# Editing an antibody Fv against an ASCH domain-containing protein

The target is an ASCH domain-containing protein from Rhizobiaceae.

Target sequence: MTQEIGLAEQFIPLINAGVKTATVRMGRRRYEIGPAELVTRKTRIPIMIEHVSFRQFSELTEQDAKLDGFAHRDELLQTLQTFYPSIELSSPVTIVRFIRV

Starting Fv, numbered sequentially along each chain: VH: EVQLVESGGGLVQPGGSLRLSCAASGFTSSSAPIHWVRQAPGKGLEWVASINRLLGSTYYADSVKGRFTISADTSKNTAYLQMNSLRAEDTAVYYCARKESPDKEYWGQGTLVTVSS VL: DIQMTQSPSSLSASVGDRVTITCRASQRVSPGSFFAWYQQKPGKAPKLLIYSADDLASGVPSRFSGSRSGTDFTLTISSLQPEDFATYYCQQRYANSPATFGQGTKVEIK

All structures and binding effects described here are computed, not measured.

## 1. Heavy 102

Consider heavy Pro102 to Ile, in CDR-H3, where the proline rests against target Phe83. Relative to the starting Fv, predicted affinity is raised, and this mutant becomes the parent sequence. Isoleucine keeps the contact, and its branched side chain may cover the ring better. Heavy Ser31 and Ala32 also gain backbone hydrogen bonds to target Pro85.

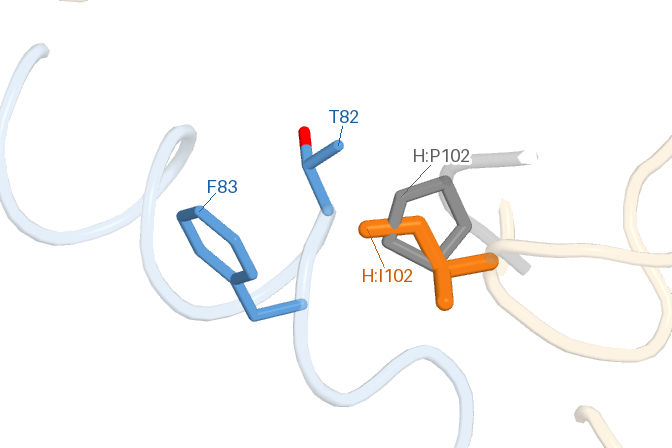
Heavy Pro102 (old side chain, gray) to Ile (new, orange), with target Thr82 and Phe83 (blue). The close-ups each come from a single predicted structure, whose polar contacts are dashed; the discussion ignores those that don't recur across predictions.

## 2. Light 54

Light Asp54, in CDR-L2, forms a salt bridge with target Arg41. Once Asp54 to Ser is introduced, the modelled interaction weakens, so the parent sequence stays. Short, neutral serine only grazes the arginine, and the lost charge pairing probably explains the decline.

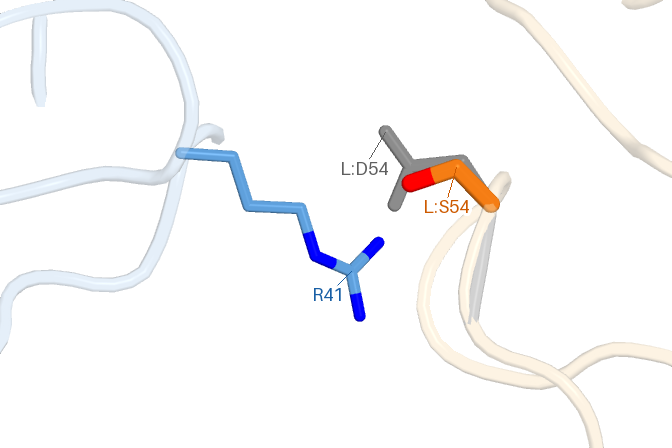
Light Asp54 to Ser, with target Arg41.

## 3. Heavy 55; light 30, 33 and 97

This mutant combines heavy Leu55 to Phe with light Ser30 to Asn, Ser33 to Thr and Ser97 to Gly. Leu55 lies against target Leu77 and Gln78, Ser30 brushes target Glu75, the Ser33 backbone hydrogen-bonds to target Gln10, and Ser97 has no steady contact.

What these edits produce is tighter predicted binding, and all are carried forward. Phe55 additionally reaches target Phe57, while the edited light positions behave as before. Fuller nonpolar packing is a plausible reason, but no edit can be credited alone.

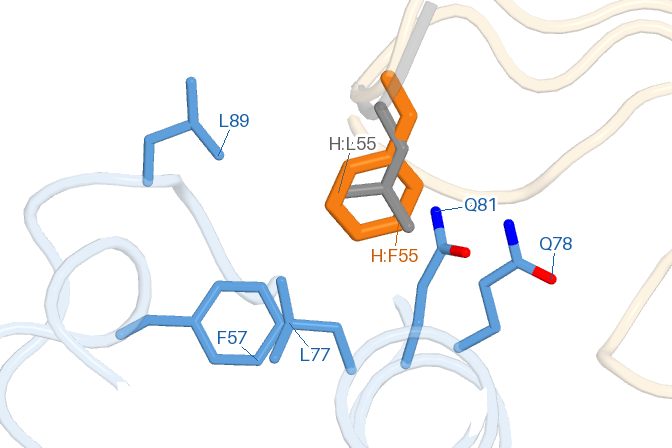
Heavy Leu55 to Phe, with target Phe57, Leu77, Gln78, Gln81 and Leu89.

## 4. Light 54

Light Asp54, paired with target Arg41 but also near the like charge of target Glu9, changes to Glu. What this mutant does to predicted binding is essentially nothing, and Asp stays. Glutamate bridges to target Lys42 instead and remains near Glu9, apparently trading one salt bridge for an equivalent.

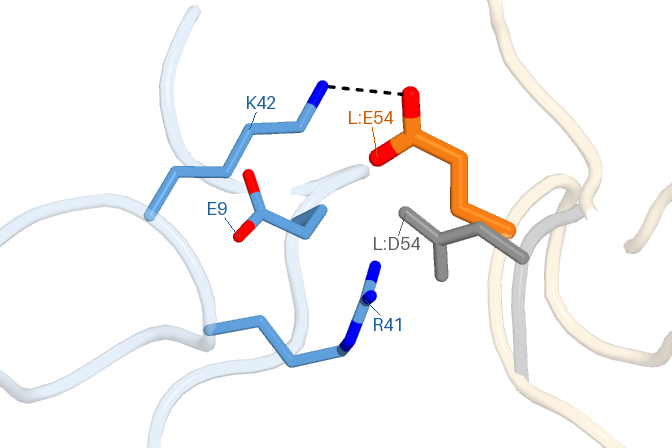
Light Asp54 to Glu, with target Glu9, Arg41 and Lys42.

## 5. Heavy 31

Heavy Ser31, in CDR-H1, hydrogen-bonds through its backbone to target Gln81 and Pro85, and through its hydroxyl to the backbone of target Pro85 and Ile87. Consider Ser31 to Gly, which is predicted to leave binding about the same. Ser is retained. Glycine keeps only the Gln81 bond, suggesting that the others add little net benefit.

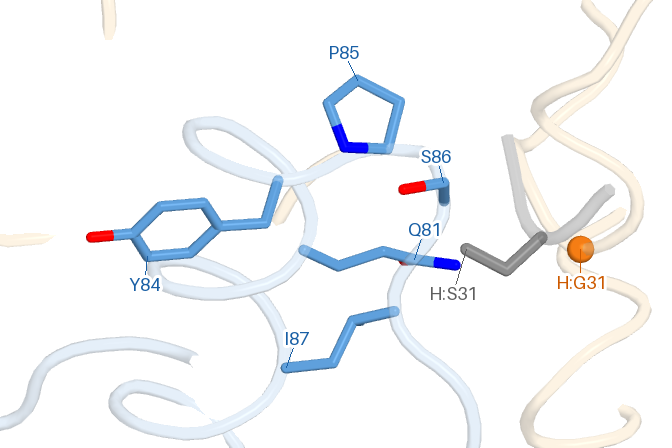
Heavy Ser31 to Gly, with target Gln81, Tyr84, Pro85, Ser86 and Ile87.

## 6. Heavy 56; light 29, 96 and 98

The edits are heavy Gly56 to Asp and light Val29 to Gly, Asn96 to Leu and Pro98 to Ser. Only Asn96, in CDR-L3, has a steady contact, a hydrogen bond to target Gln81.

It is through these edits that the binder is modified, and its predicted affinity rises. All join the parent sequence. Leu96 lies along target Asp74, Glu75 and Gln78, and heavy Asn52 gains a hydrogen bond to Gln78. Leucine may suit the carbon-rich stems of these polar helix residues, though the other edits could help by reshaping loops.

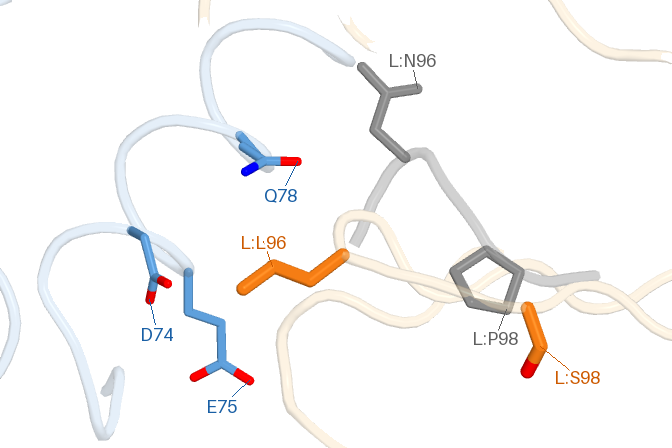
Light Asn96 to Leu and Pro98 to Ser, the old binder overlaid on the new pose, with target Asp74, Glu75 and Gln78.

## 7. Heavy 100

Consider heavy Glu100 to Trp, at a CDR-H3 position that only skims target Pro85. Predicted affinity is lowered, and Glu stays. Tryptophan finds no more contact than glutamate did, while heavy Asn52 loses its bond to target Gln78 and light Phe34 leaves target Gln10. The bulky ring may disturb neighboring loops.

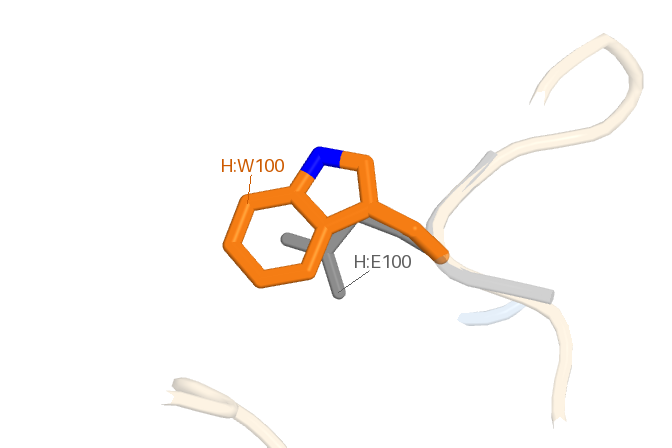
Heavy Glu100 to Trp, with no target residue close enough to draw.

## 8. Heavy 55, 100 and 101; light 32

Heavy Phe55 to Tyr, Glu100 to Leu and Ser101 to Asp accompany light Gly32 to Lys. Phe55 sits against target Phe57, Leu77 and Gln78. Glu100 and Ser101 skim target Pro85, and Gly32 skims target Phe70 and Thr79.

Once these edits are introduced, the predicted interaction weakens greatly, and none is kept. The mutant cannot be placed reliably on the target, so contacts offer no explanation. A hydroxyl in a nonpolar patch or a lysine crowding glycine's space are only possibilities.

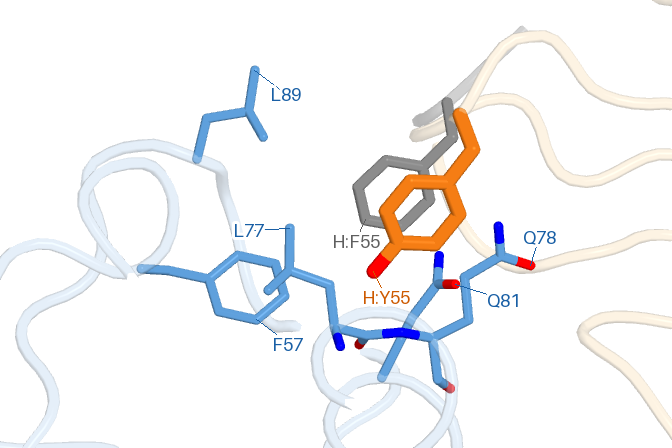
Heavy Phe55 to Tyr, overlaid on the earlier design's pose, with target Phe57, Leu77, Gln78, Gln81 and Leu89.

## 9. Heavy 55

Heavy Phe55, the CDR-H2 ring against target Phe57, Leu77 and Gln78, changes to Glu. What this edit produces is much weaker predicted binding, so Phe stays. Glutamate hydrogen-bonds to Gln78 but gives up the packing, and heavy Ser31 and Pro33 lose contact with target Gln81. A polar bond seems poor compensation for uncovering a hydrophobic patch.

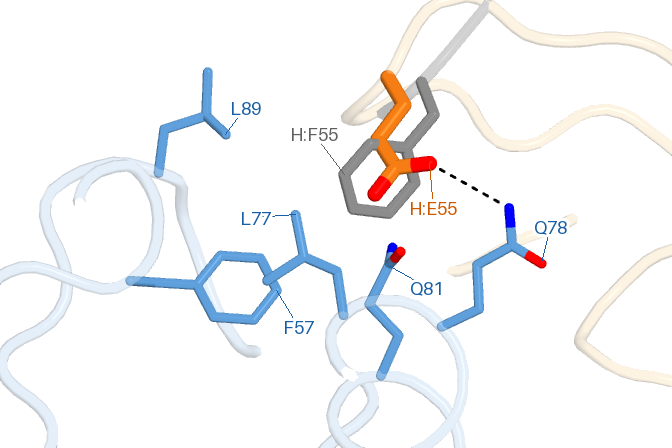
Heavy Phe55 to Glu, with target Phe57, Leu77, Gln78, Gln81 and Leu89.

## 10. Heavy 33 and 59; light 33 and 34

The edits are heavy Pro33 to Asn and Tyr59 to Lys, with light Thr33 to Leu and Phe34 to Ser. Pro33 rests on target Gln81, Tyr59 hydrogen-bonds to target Gln78, and the Thr33 backbone bonds to target Gln10. Phe34 covers target Gln10, Thr79, Thr82 and Phe83.

What this mutant does to predicted binding is reduce it sharply, leaving the parent sequence unchanged. Asn33 and Leu33 make only glancing contact, and Lys59 and Ser34 nothing steady. Removing the broadly packed Phe34 ring is probably costly, but its share cannot be separated.

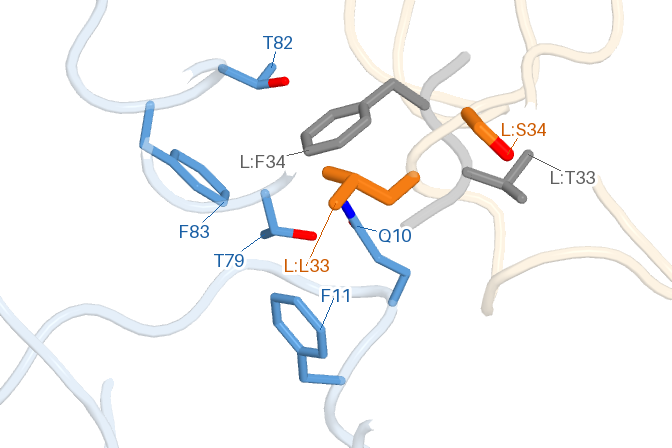
Light Phe34 to Ser and Thr33 to Leu, with target Gln10, Phe11, Thr79, Thr82 and Phe83.

## 11. Heavy 31

Heavy Ser31 now bonds through its backbone to target Gln81 and through its hydroxyl to the target Ile87 backbone. Consider Ser31 to Ala, which is predicted to worsen binding. Ser stays. Only the Gln81 bond survives, but glycine also lacked the hydroxyl and was tolerated in an earlier parent sequence. The contacts leave this difference unexplained, though a methyl group may fit poorly beside the target's backbone.

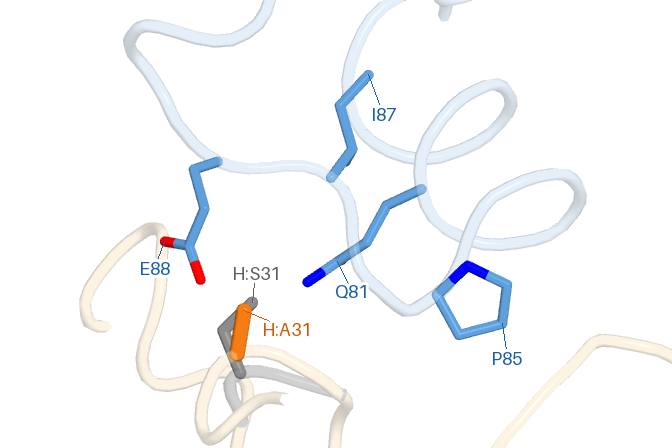
Heavy Ser31 to Ala, with target Gln81, Pro85, Ile87 and Glu88.

## 12. Heavy 54

Heavy Leu54, in CDR-H2, leans on target Leu89. It is through Leu54 to Glu that the binder is modified, and its predicted affinity falls steeply. Leu is retained. Glutamate still touches Leu89, but hydrogen bonds from heavy Tyr59 to target Gln78 and light Tyr94 to target Glu75 disappear. A charge against this nonpolar surface likely unsettles the wider interface.

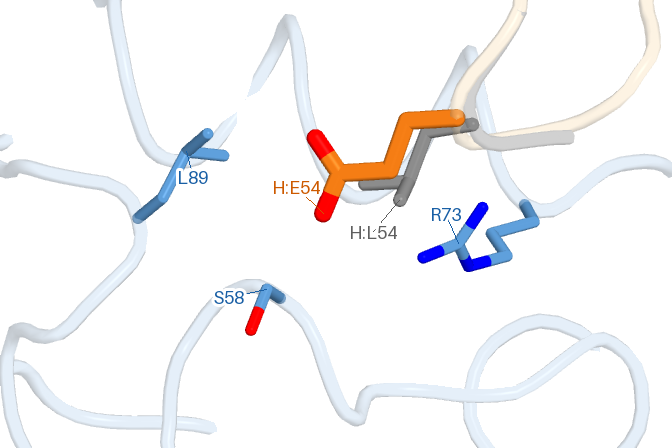
Heavy Leu54 to Glu, the old binder overlaid on the new pose, with target Ser58, Arg73 and Leu89.

## 13. Heavy 55 and 102; light 33 and 96

Consider heavy Phe55 to Leu and Ile102 to Pro, with light Thr33 to Asp and Leu96 to Asn. On the target, Phe55 contacts Phe57, Leu77 and Gln78; Ile102 contacts Phe83; the Thr33 backbone bonds to Gln10; and Leu96 lines Asp74, Glu75 and Gln78.

Predicted affinity is greatly lowered, and the edits are dropped. Leu55, Pro102 and Asp33 keep their predecessors' partners, but Asn96 merely brushes Gln78. Undoing earlier edits probably contributes, as may the new charge at light 33.

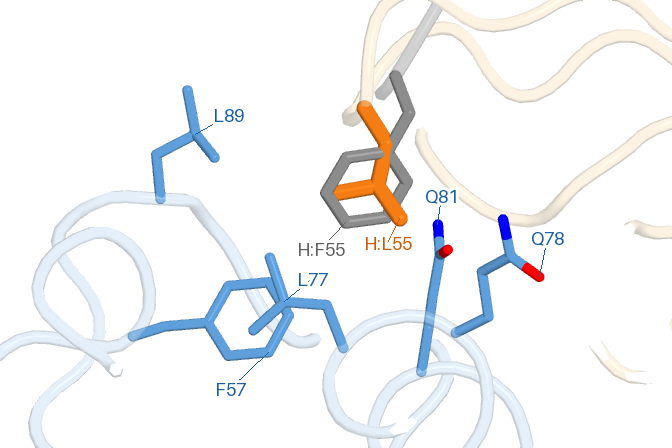
Heavy Phe55 to Leu, with target Phe57, Leu77, Gln78, Gln81 and Leu89.

## 14. Heavy 29 and 101; light 34 and 54

Heavy Ser29 to Ile and Ser101 to Phe accompany light Phe34 to Glu and Asp54 to Ala. Ser29 rests on target Pro85, which Ser101 skims. Phe34 covers target Gln10, Thr79, Thr82 and Phe83, and the Asp54 backbone now bonds to target Arg41.

Once these edits are introduced, the modelled interaction weakens severely, and the parent sequence stands. No trustworthy binding geometry emerges. Replacing the Phe34 ring with a charge is a reasonable suspect, but is not isolated.

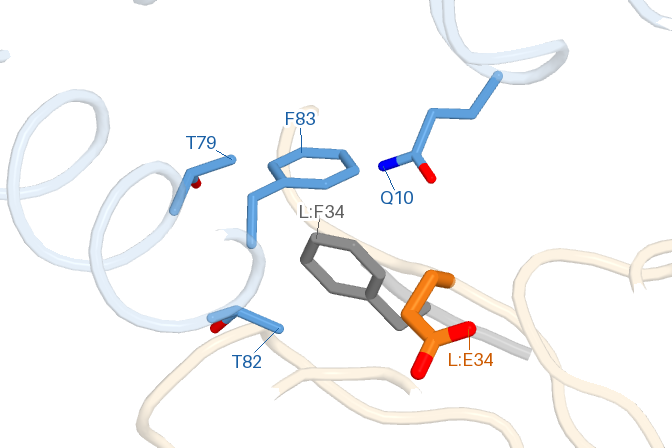
Light Phe34 to Glu, overlaid on the earlier design's pose, with target Gln10, Thr79, Thr82 and Phe83.

## 15. Light 96

Light Leu96, lying along target Asp74, Glu75 and Gln78, changes to Phe. What this edit produces is weaker predicted binding, so Leu stays. The ring contacts only Gln78, and heavy Asn52 loses its bond to that residue. Shape seems to matter here as well as hydrophobicity, with a flat ring fitting the helix less well.

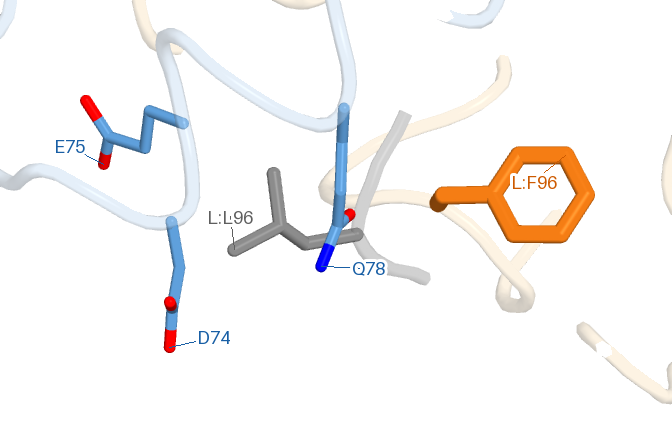
Light Leu96 to Phe, with target Asp74, Glu75 and Gln78.

## 16. Heavy 32, 52, 53 and 55

The edits are heavy Ala32 to Ser, Asn52 to Ser, Arg53 to Thr and Phe55 to Leu. Ala32 grazes target Gln81 and Pro85, Asn52 hydrogen-bonds to target Gln78 and Gln81, Arg53 has no steady contact, and Phe55 meets target Phe57, Leu77 and Gln78.

What this mutant does to predicted binding is reduce it, and it is set aside. Ser32 settles against Pro85, Thr53 stays clear and Leu55 keeps the same partners, but Ser52 reaches only Gln81. The missing Gln78 bond and smaller side chain at 55 may both matter.

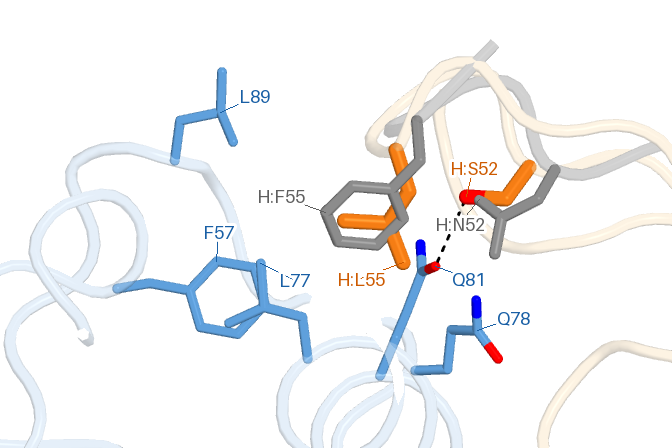
Heavy Phe55 to Leu and Asn52 to Ser, with target Phe57, Leu77, Gln78, Gln81 and Leu89.

## What this target wants

The best design is mutant 6, which also carries the edits of mutants 1 and 3. It is predicted to bind far better than the starting Fv, with a confidently modelled interface.

Final sequence: VH: EVQLVESGGGLVQPGGSLRLSCAASGFTSSSAPIHWVRQAPGKGLEWVASINRLFDSTYYADSVKGRFTISADTSKNTAYLQMNSLRAEDTAVYYCARKESIDKEYWGQGTLVTVSS VL: DIQMTQSPSSLSASVGDRVTITCRASQRGNPGTFFAWYQQKPGKAPKLLIYSADDLASGVPSRFSGSRSGTDFTLTISSLQPEDFATYYCQQRYALGSATFGQGTKVEIK

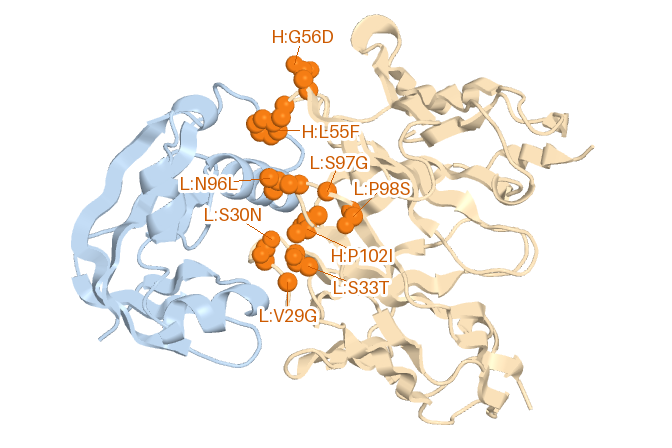
The final complex, target pale blue and binder pale orange, with side chains that differ from the start as orange spheres.

The predictions favor well-fitted nonpolar side chains around the target's helical surface from Asp74 to Phe83: heavy Ile102 on Phe83, heavy Phe55 on Phe57 and Leu77, heavy Leu54 on nearby Leu89, and light Leu96 along Asp74, Glu75 and Gln78. Light Phe34 also appears important, although it was only changed alongside other residues.

Polar contacts surround this packing. The predictions favor an acid at light 54, near target Arg41 and Lys42, and Ser or Gly at heavy 31. The best design also keeps hydrogen bonds from heavy Asn52 and Tyr59 to target Gln78 and from light Tyr94 to target Glu75, and a salt bridge from light Asp55 to target Arg41, none tested alone.

The predictions most clearly disfavor glutamate at heavy 54 or 55. They also argue against Trp at heavy 100, Phe at light 96, Ala at heavy 31 and Ser at light 54.